# Side-chain replacements in a minibinder against a Pontibacter YceI family protein

Target sequence: MKPLLVLLLTFSLCWQVSLGQQNMYTGNGQVTFSAGAPLDLIKGTSSEIKGSINPENGKVYFEIPVKSFQFANSLMQERFNDKYMQTDRHPKATFNGELTSFSQNSKEVTAYGTLTIHGVAKRRSIKGTLVKQGNSFVLQSLFVVSTKDHHINSPQLTSGFMAENIHVNLRLHLTPEYNPARMVTLYQKKKP

Starting binder, 63 residues: MVSYEEFQRLAQTDPERALEAMDEFIEALENDPEFRRENPGIDLEDMKHGRKFYYNFHYGDND

Co-folded model of the target and the binder:
């Protein structure tokens, strides 16, 4: 009599489907950069940063349309887009990474991954805070980007240079995203 | 001389006036020992570097 073997096989399928689901938090925010420290002579702000995080597997992503950075002066805007960032050729700045530390009780996080700016990819760590706010997270980070590392204002592009550390301040408001695969888990029994 | 707050506004809106303000500040740092004593946290070489960076951003040849 083998009723137990049949029961184990059916529960094994439910367990595998449950392991395939991931909870995503996605959202928008603001990013500001400044250059020319200590005076912060050049500043740009974008409200079009998008991001996502999965607390279960630690994946972190954000992207910024580079043309979305706004300047108070239209000549600054034109020079940023055309002369320094070549936004038609390099339309987005992106980060793909994974959290190397994360705790449900800790607001401090570190992500290690690939930051791509101006078409140049660099591996790096980015520190920030991830704070739960109701059903949402607020992600904040202050980090530094070298113009030299990303070939911004390089010798082949200009007779002058803008070899500076760029201070980036970002904030993302991340809300839960529904995952349809989770409904399949509800209809399949877990083994006792 | 303009205040720090007015300078920050000029830096983002009016590069020519911002450069003039930076030049006046640099000249005072270079030529007035009492002004240097009144502004002890300000490094002259940092100000000159910032001016050069700012000028090159607005007027530099990137071709």
């Amino acid at each position: 009599m083998k009723p137990l073997l049949v029961l184990l096989l059916t529960f094994s399928l439910c367990w595998q489907v449950s392991l395939g689901q991931q909870n995503m938090y996605t959202g928008n925010g603001q990013v500001t950069f400044s250059a020319g420290a200590p005076l912060d002579l050049i500043k740009g702000t974008s409200s079009e940063i998008k991001g996502s995080i999965n607390p279960e597997n630690g994946k972190v992503y954000f992207e910024i349309p580079v043309k979305s950075f706004q300047f108070a002066n239209s000549l600054m805007q034109e020079r940023f887009n055309d002369k320094y960032m070549q936004t038609d050729r390099h339309p987005k700045a992106t980060f793909n990474g994974e959290l190397t530390s994360f705790s449900q009780n800790s607001k401090e996080v570190t992500a290690y991954g690939t930051l791509t700016i101006h078409g140049v990819a660099k591996r790096r760590s980015i520190k920030g805070t991830l704070v739960k706010q109701g059903n949402s997270f607020v992600l904040q980070s202050l980090f530094v980007v070298s113009t030299k590392d990303h070939h911004i204002n390089s010798p082949q592009l200009t007779s002058g240079f803008m070899a500076e550390n760029i201070h980036v301040n970002l904030r993302l408001h991340l809300t839960p995203e529904y995952n349809p695969a989770r409904m399949v888990t509800l209809y399949q029994k877990k083994k006792p | 001389m303009v205040s720090y707050e007015e300078f920050q506004r000029l830096a983002q809106t009016d590069p020519e006036r911002a450069l003039e303000a930076m030049d006046e500040f640099i000249e005072a740092l270079e030529n007035d020992p009492e002004f240097r004593r009144e502004n002890p946290g300000i490094d002259l070489e940092d100000m000159k570097h910032g001016r050069k960076f700012y000028y090159n951003f607005h007027y530099g040849d990137n071709d």

The site on this YceI family protein includes a strand-and-loop stretch from Ala35 to Lys43, a helical region from Leu75 to Tyr84 with Asn73 just before it, and a loop from Pro155 to Glu164. The binder meets it mainly through helices 1 and 4 and its C-terminal tail. All structures and binding outcomes here are computational estimates, and none has been measured.

Each mutant is built on and compared with the current lead, the best design so far, which at first is the starting binder.

## Helix 4, the tail and the end of helix 1

Phe53Arg replaces a ring in binder helix 4 that rests against target Ala35, Gly36, Ile42, Met162 and Glu164. The calculation strongly disfavors the mutant and finds no reliable pose for it. Arginine could in principle pair with Glu164, but this largely nonpolar patch probably suits a ring better than a flexible, charged chain.

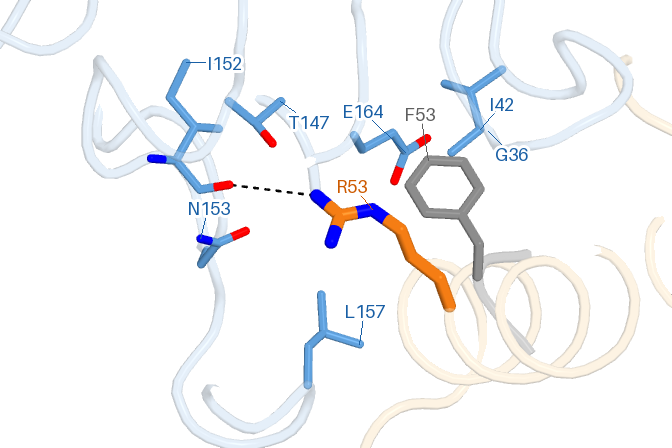
Phe53Arg near target Gly36, Ile42, Leu157 and Glu164, with the old side chain gray, the new one orange and target residues blue. Here and below, any dashes link polar atoms that lie close in one sampled model; the text follows the consensus of the predictions, so the two can differ.

Asn62Val changes a tail residue that only grazes target Arg79, Lys83 and Leu157. Predicted stability is essentially unchanged, and the lead stays. The valine makes no lasting contact with the target, which suggests that the asparagine contributes little here.

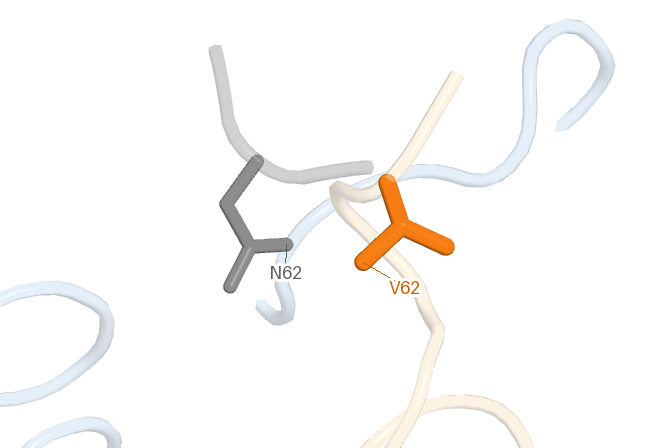
Asn62Val, with the old binder laid onto the new pose and no target residue near enough to draw.

In binder helix 1, Gln12Phe removes a side chain that hydrogen-bonds to the backbone of target Asp40, Leu41 and Lys43 and also lies against Lys43. The replacement is predicted to destabilize the complex, and the binder's placement becomes uncertain. A phenyl ring cannot reproduce those hydrogen bonds, the likely cause of the loss.

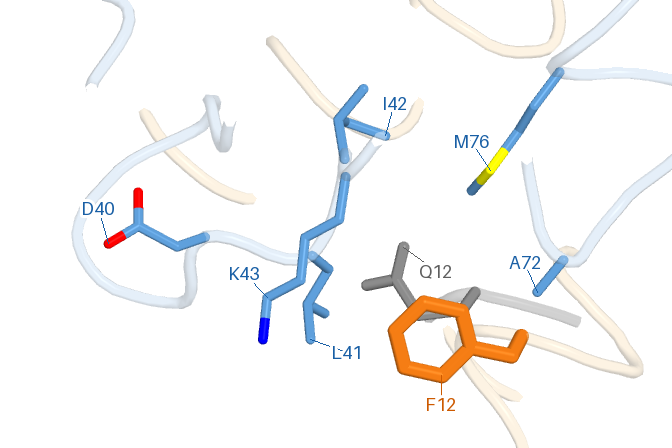
Gln12Phe beside target Asp40, Leu41, Ile42 and Lys43.

Gln12Asp/Met47Tyr/Phe53His alters that same glutamine, a methionine touching target Leu39, and the ring beside target Ile42. This mutant is heavily disfavored, with no dependable pose. Aspartate is shorter than glutamine and cannot donate a hydrogen bond, and histidine is more polar than phenylalanine. Either could matter, as could the tyrosine, but their effects cannot be separated.

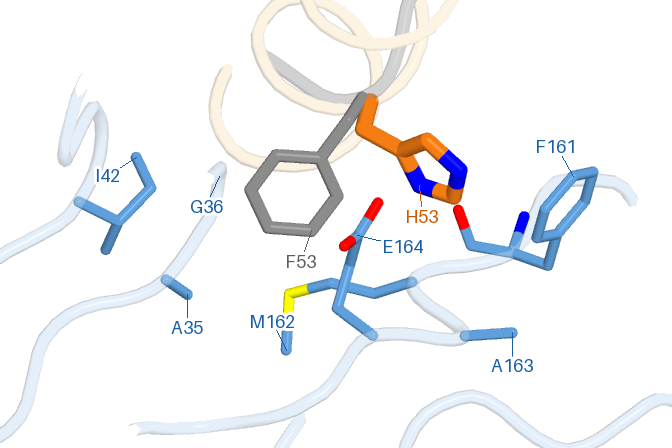
Phe53His, laid onto the earlier design's pose, near target Ala35, Gly36, Ile42, Met162 and Glu164.

Phe53Leu/Asn56Leu/Tyr59Phe stays within helix 4. Besides the Phe53 patch, it involves Asn56, whose backbone hydrogen-bonds to target Tyr84, and Tyr59, which just brushes target Arg79. The calculation disfavors the combination and cannot place it with confidence. Leucine at 53 remains nonpolar but may cover the patch less well than a ring, though the other replacements could also be responsible.

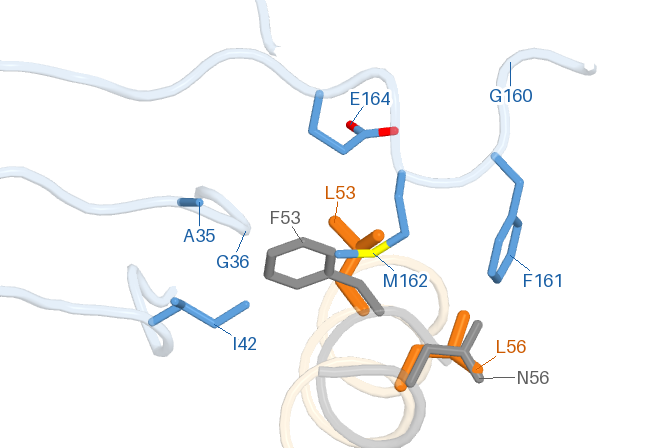
Phe53Leu and Asn56Leu near target Ala35, Gly36, Ile42, Phe161 and Met162.

Gln12Asp/His49Arg/Asn62Ser changes the backbone-binding glutamine, a histidine hydrogen-bonded to target Glu164, and the loosely placed tail asparagine. The predicted complex is less stable, and again no trustworthy pose emerges. Losing the glutamine amide is a plausible cause, consistent with Gln12Phe, but this mutant does not isolate it.

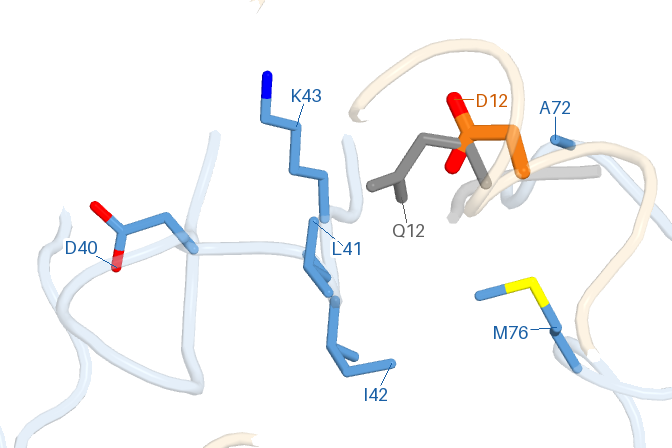
Gln12Asp beside target Asp40, Leu41, Lys43 and Met76.

## The loop before helix 4

Asp43Leu replaces a binder loop residue that has no consistent contact with the target. It is predicted to stabilize the complex, and the mutant becomes the current lead.

The leucine makes no steady target contact either, but the pose shifts. Binder Ala11 now meets target Leu41, Asp46 meets Pro38, and Phe53 reaches Pro155. Binder Phe7 and Gln8 lose their contacts with target Leu39, and Gln12 loses its bond to Asp40. The effect appears indirect, perhaps through how the loop positions helix 4, and the contacts alone do not explain it.

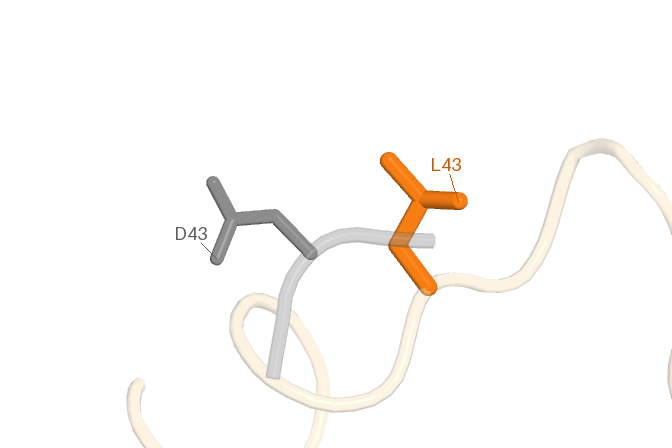
Asp43Leu, with no target residue close enough to be drawn.

## Around target Leu41

Tyr54Glu exchanges a helix 4 ring that lies on target Leu41 and Ile42. The calculation disfavors it by a wide margin and yields no credible pose. The likely reason is that a carboxylate against these hydrocarbon side chains gives up nonpolar contact and is poorly solvated.

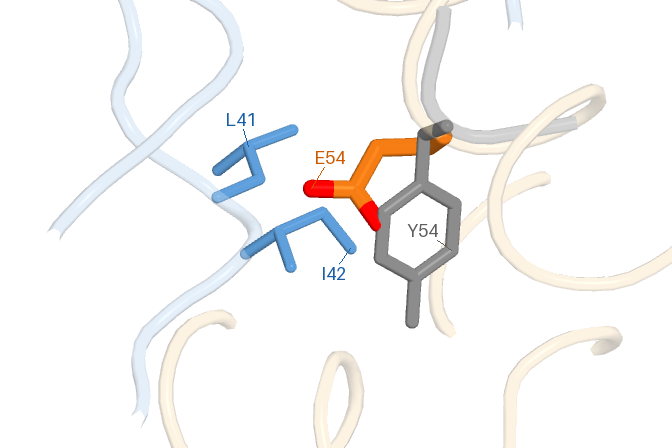
Tyr54Glu, laid onto the earlier design's pose, beside target Leu41 and Ile42.

Phe7Tyr adds a hydroxyl to a helix 1 ring that also rests on target Leu41. A large destabilization is predicted. The tyrosine only skims Leu39 and Leu41, and binder Ala11 loses Leu41, although binder His49 picks up target Phe161. The hydroxyl may be poorly accommodated and disturb how helix 1 sits, but these modest contact changes do not fully account for the size of the loss.

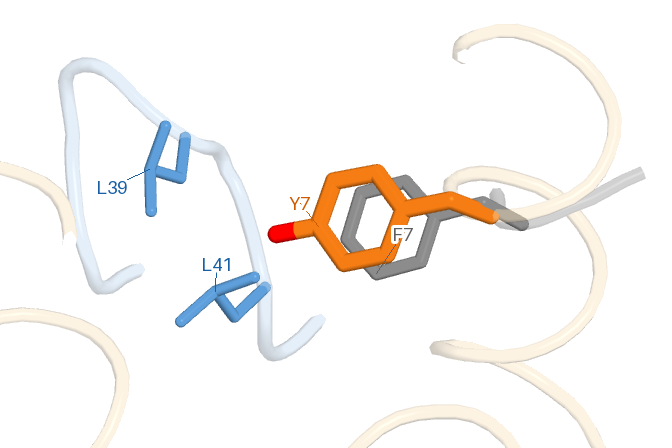
Phe7Tyr beside target Leu39 and Leu41.

## Facing the target helix

His58Phe sits near the end of binder helix 4, where the histidine touches target Met76 and its backbone hydrogen-bonds to Arg79. The calculation favors this mutant, which takes over as lead with Asp43Leu retained.

The phenylalanine keeps both interactions and adds target Leu75. Binder Phe57 gains packing against target Arg79 and Phe80, and binder Pro15 against Asn73. A wholly nonpolar ring probably matches the Leu75 and Met76 surface better than an imidazole does.

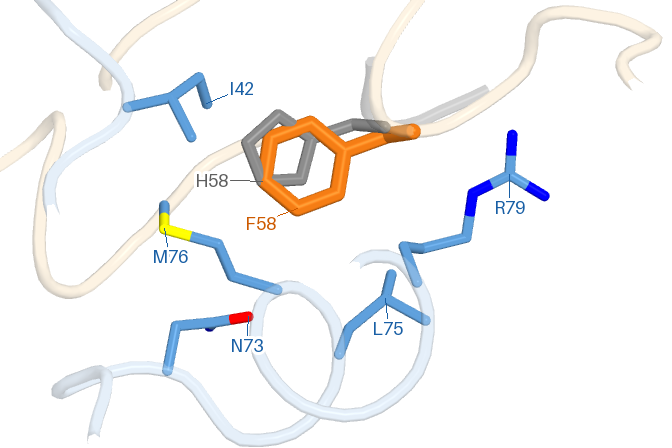
His58Phe among target Asn73, Leu75, Met76 and Arg79.

Phe58Asp puts a short acid in place of the ring now covering target Leu75 and Met76. The complex is predicted to be much less stable. Asp58 keeps Met76 and the backbone bond to Arg79 but gives up Leu75, which binder Tyr59 touches instead. Binder Phe57 loses its packing on Arg79 and its backbone bond to Tyr84. Despite the nearby arginine, this position seems to need nonpolar surface more than a negative charge.

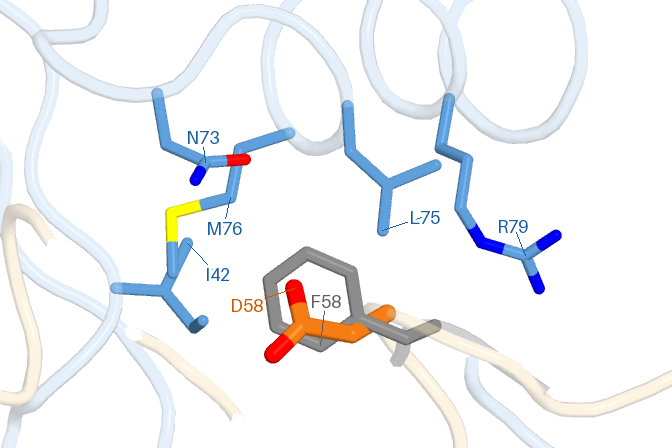
Phe58Asp among target Asn73, Leu75, Met76 and Arg79.

## The edges of the interface

Gln12Asn/His49Gln/Gly60Asp changes three hydrogen-bonding positions. In the current lead, Gln12 bonds to the backbone of target Leu41, His49 to Gln156 and the Ala37 backbone, and the backbone of Gly60 to Arg79. The mutant is disfavored by the calculation.

Asn12 makes only glancing contacts, and Gln49 lies against target Pro38 without the histidine's bonds. Asp60 keeps the backbone bond to Arg79 and adds one to Lys83, while binder Asp61 forms a salt bridge with Arg79. These gains in the tail apparently fail to offset the losses. Asparagine may be too short to reach the target backbone, though the blame cannot be assigned to it alone.

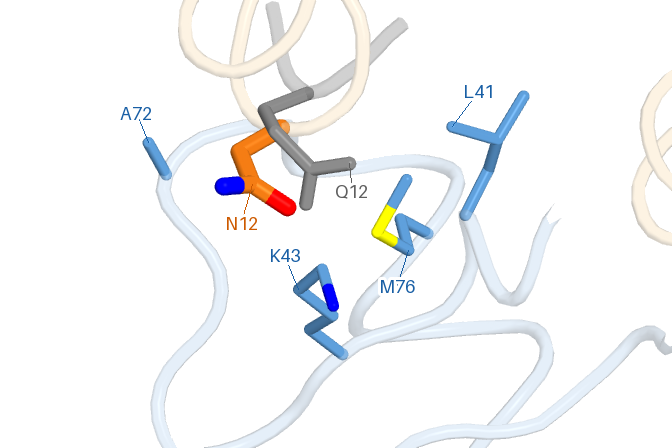
Gln12Asn near target Leu41, Lys43, Ala72 and Met76.

Ala11Thr/Lys48Gln/Lys52Glu replaces an alanine in marginal contact with target Leu41 and Met76, plus two helix 4 lysines with no steady target partner. Together they are predicted to stabilize the complex, and all three are carried into the new lead.

Glu52 lies along target Leu157 and Thr158 and hydrogen-bonds to both the backbone and side chain of Thr158. Thr11 settles on Leu41, while Gln48 stays unengaged. Binder Gln12 regains its bond to the Lys43 backbone, and Phe7 loosens from Leu41. A carboxylate can accept hydrogen bonds that lysine cannot, so Glu52 is an appealing explanation, but the credit belongs to the set.

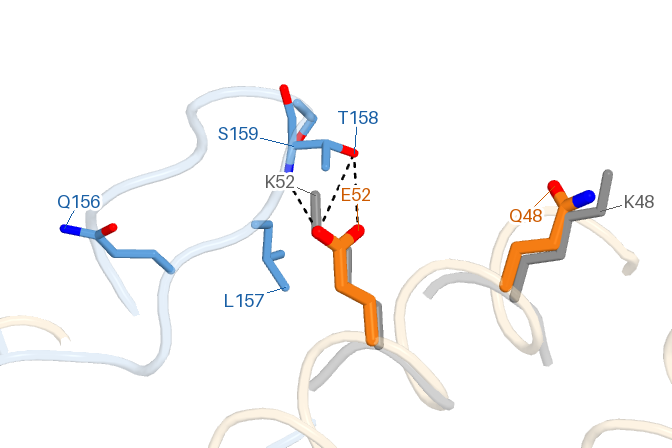
Lys52Glu and Lys48Gln with target Gln156, Leu157, Thr158 and Ser159.

Phe58Tyr adds a hydroxyl to the ring on target Leu75 and Met76. The calculation disfavors it. Tyr58 keeps the old contacts and reaches Asn73, and binder His49 gains a bond to target Ser159. However, binder Phe53 loses Glu164, Phe57 no longer packs against Arg79, and the salt bridge from binder Asp63 to target Lys83 disappears. The extra polar group may nudge helix 4 out of place, in keeping with phenylalanine also being preferred to histidine and aspartate here.

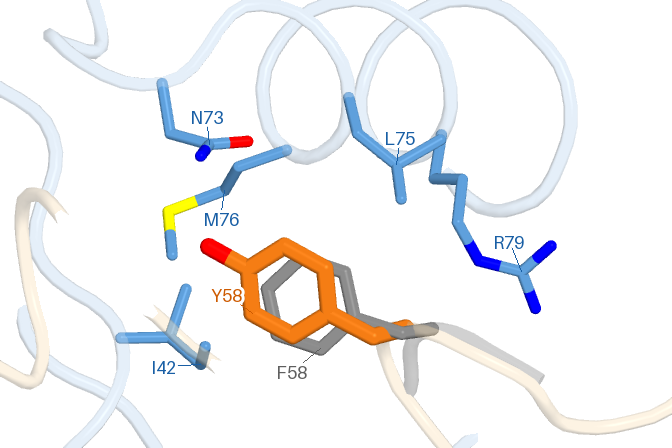
Phe58Tyr among target Asn73, Leu75, Met76 and Arg79.

Phe7Trp/Glu30Lys/Asn62Asp involves a ring now barely reaching target Leu41, a helix 2 glutamate without a steady target contact, and a tail asparagine resting on target Gln156. The calculation neither favors nor disfavors the mutant, so the lead is kept.

Trp7 covers target Leu39 and Leu41, and Lys30 makes no lasting contact. Asp62 forms salt bridges with target Arg79 and Lys83, while binder Asp63 loses its own to Lys83, so the tail may largely be trading partners. The tolerance of tryptophan in this set suggests that bulk alone does not explain the Phe7Tyr result.

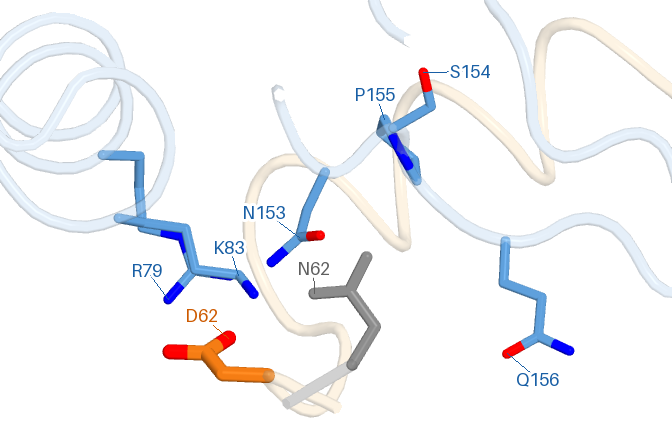
Asn62Asp near target Arg79, Lys83, Pro155 and Gln156.

## The resulting complex

The best design overall carries Ala11Thr/Asp43Leu/Lys48Gln/Lys52Glu/His58Phe. The calculation strongly favors it over the starting binder and models its interface with confidence.

Final binder: MVSYEEFQRLTQTDPERALEAMDEFIEALENDPEFRRENPGILLEDMQHGREFYYNFFYGDND

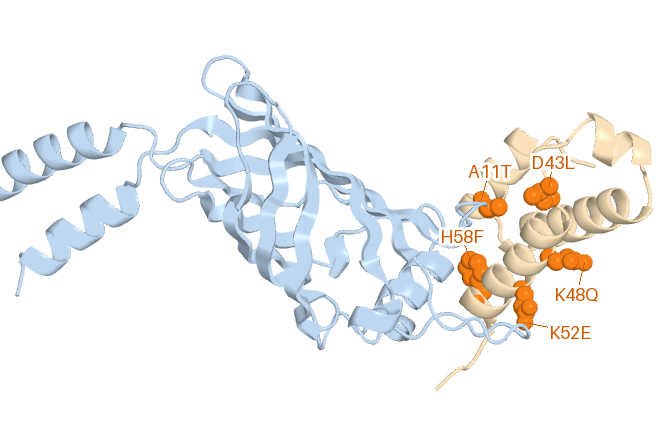
The whole final complex, with the target pale blue, the binder pale orange and the side chains that differ from the start as orange spheres.

## What the target wants

The predictions favor an aromatic face on binder helix 4. Phe53 covers target Ala35, Gly36, Ile42 and Pro155, Tyr54 lies on Leu41 and Ile42, and Phe58 rests on Leu75 and Met76. Phe57, never replaced here, spans Ile42, Met76, Arg79 and Tyr84. Each charged replacement tried at 53, 54 or 58 is strongly disfavored, and at 58 phenylalanine is preferred even to histidine or tyrosine.

Around this core, the calculations favor glutamine at binder position 12, whose amide reaches the backbone of target Leu41 and Lys43. Thr11 against Leu41 and Glu52 bonded to Thr158 are favored as part of a set with Gln48, and leucine is favored at 43 without a steady target contact. Tyrosine is best avoided at position 7. The tail lies by target Arg79 and Lys83, but the mutants that add salt bridges there, each alongside other replacements, bring no predicted gain.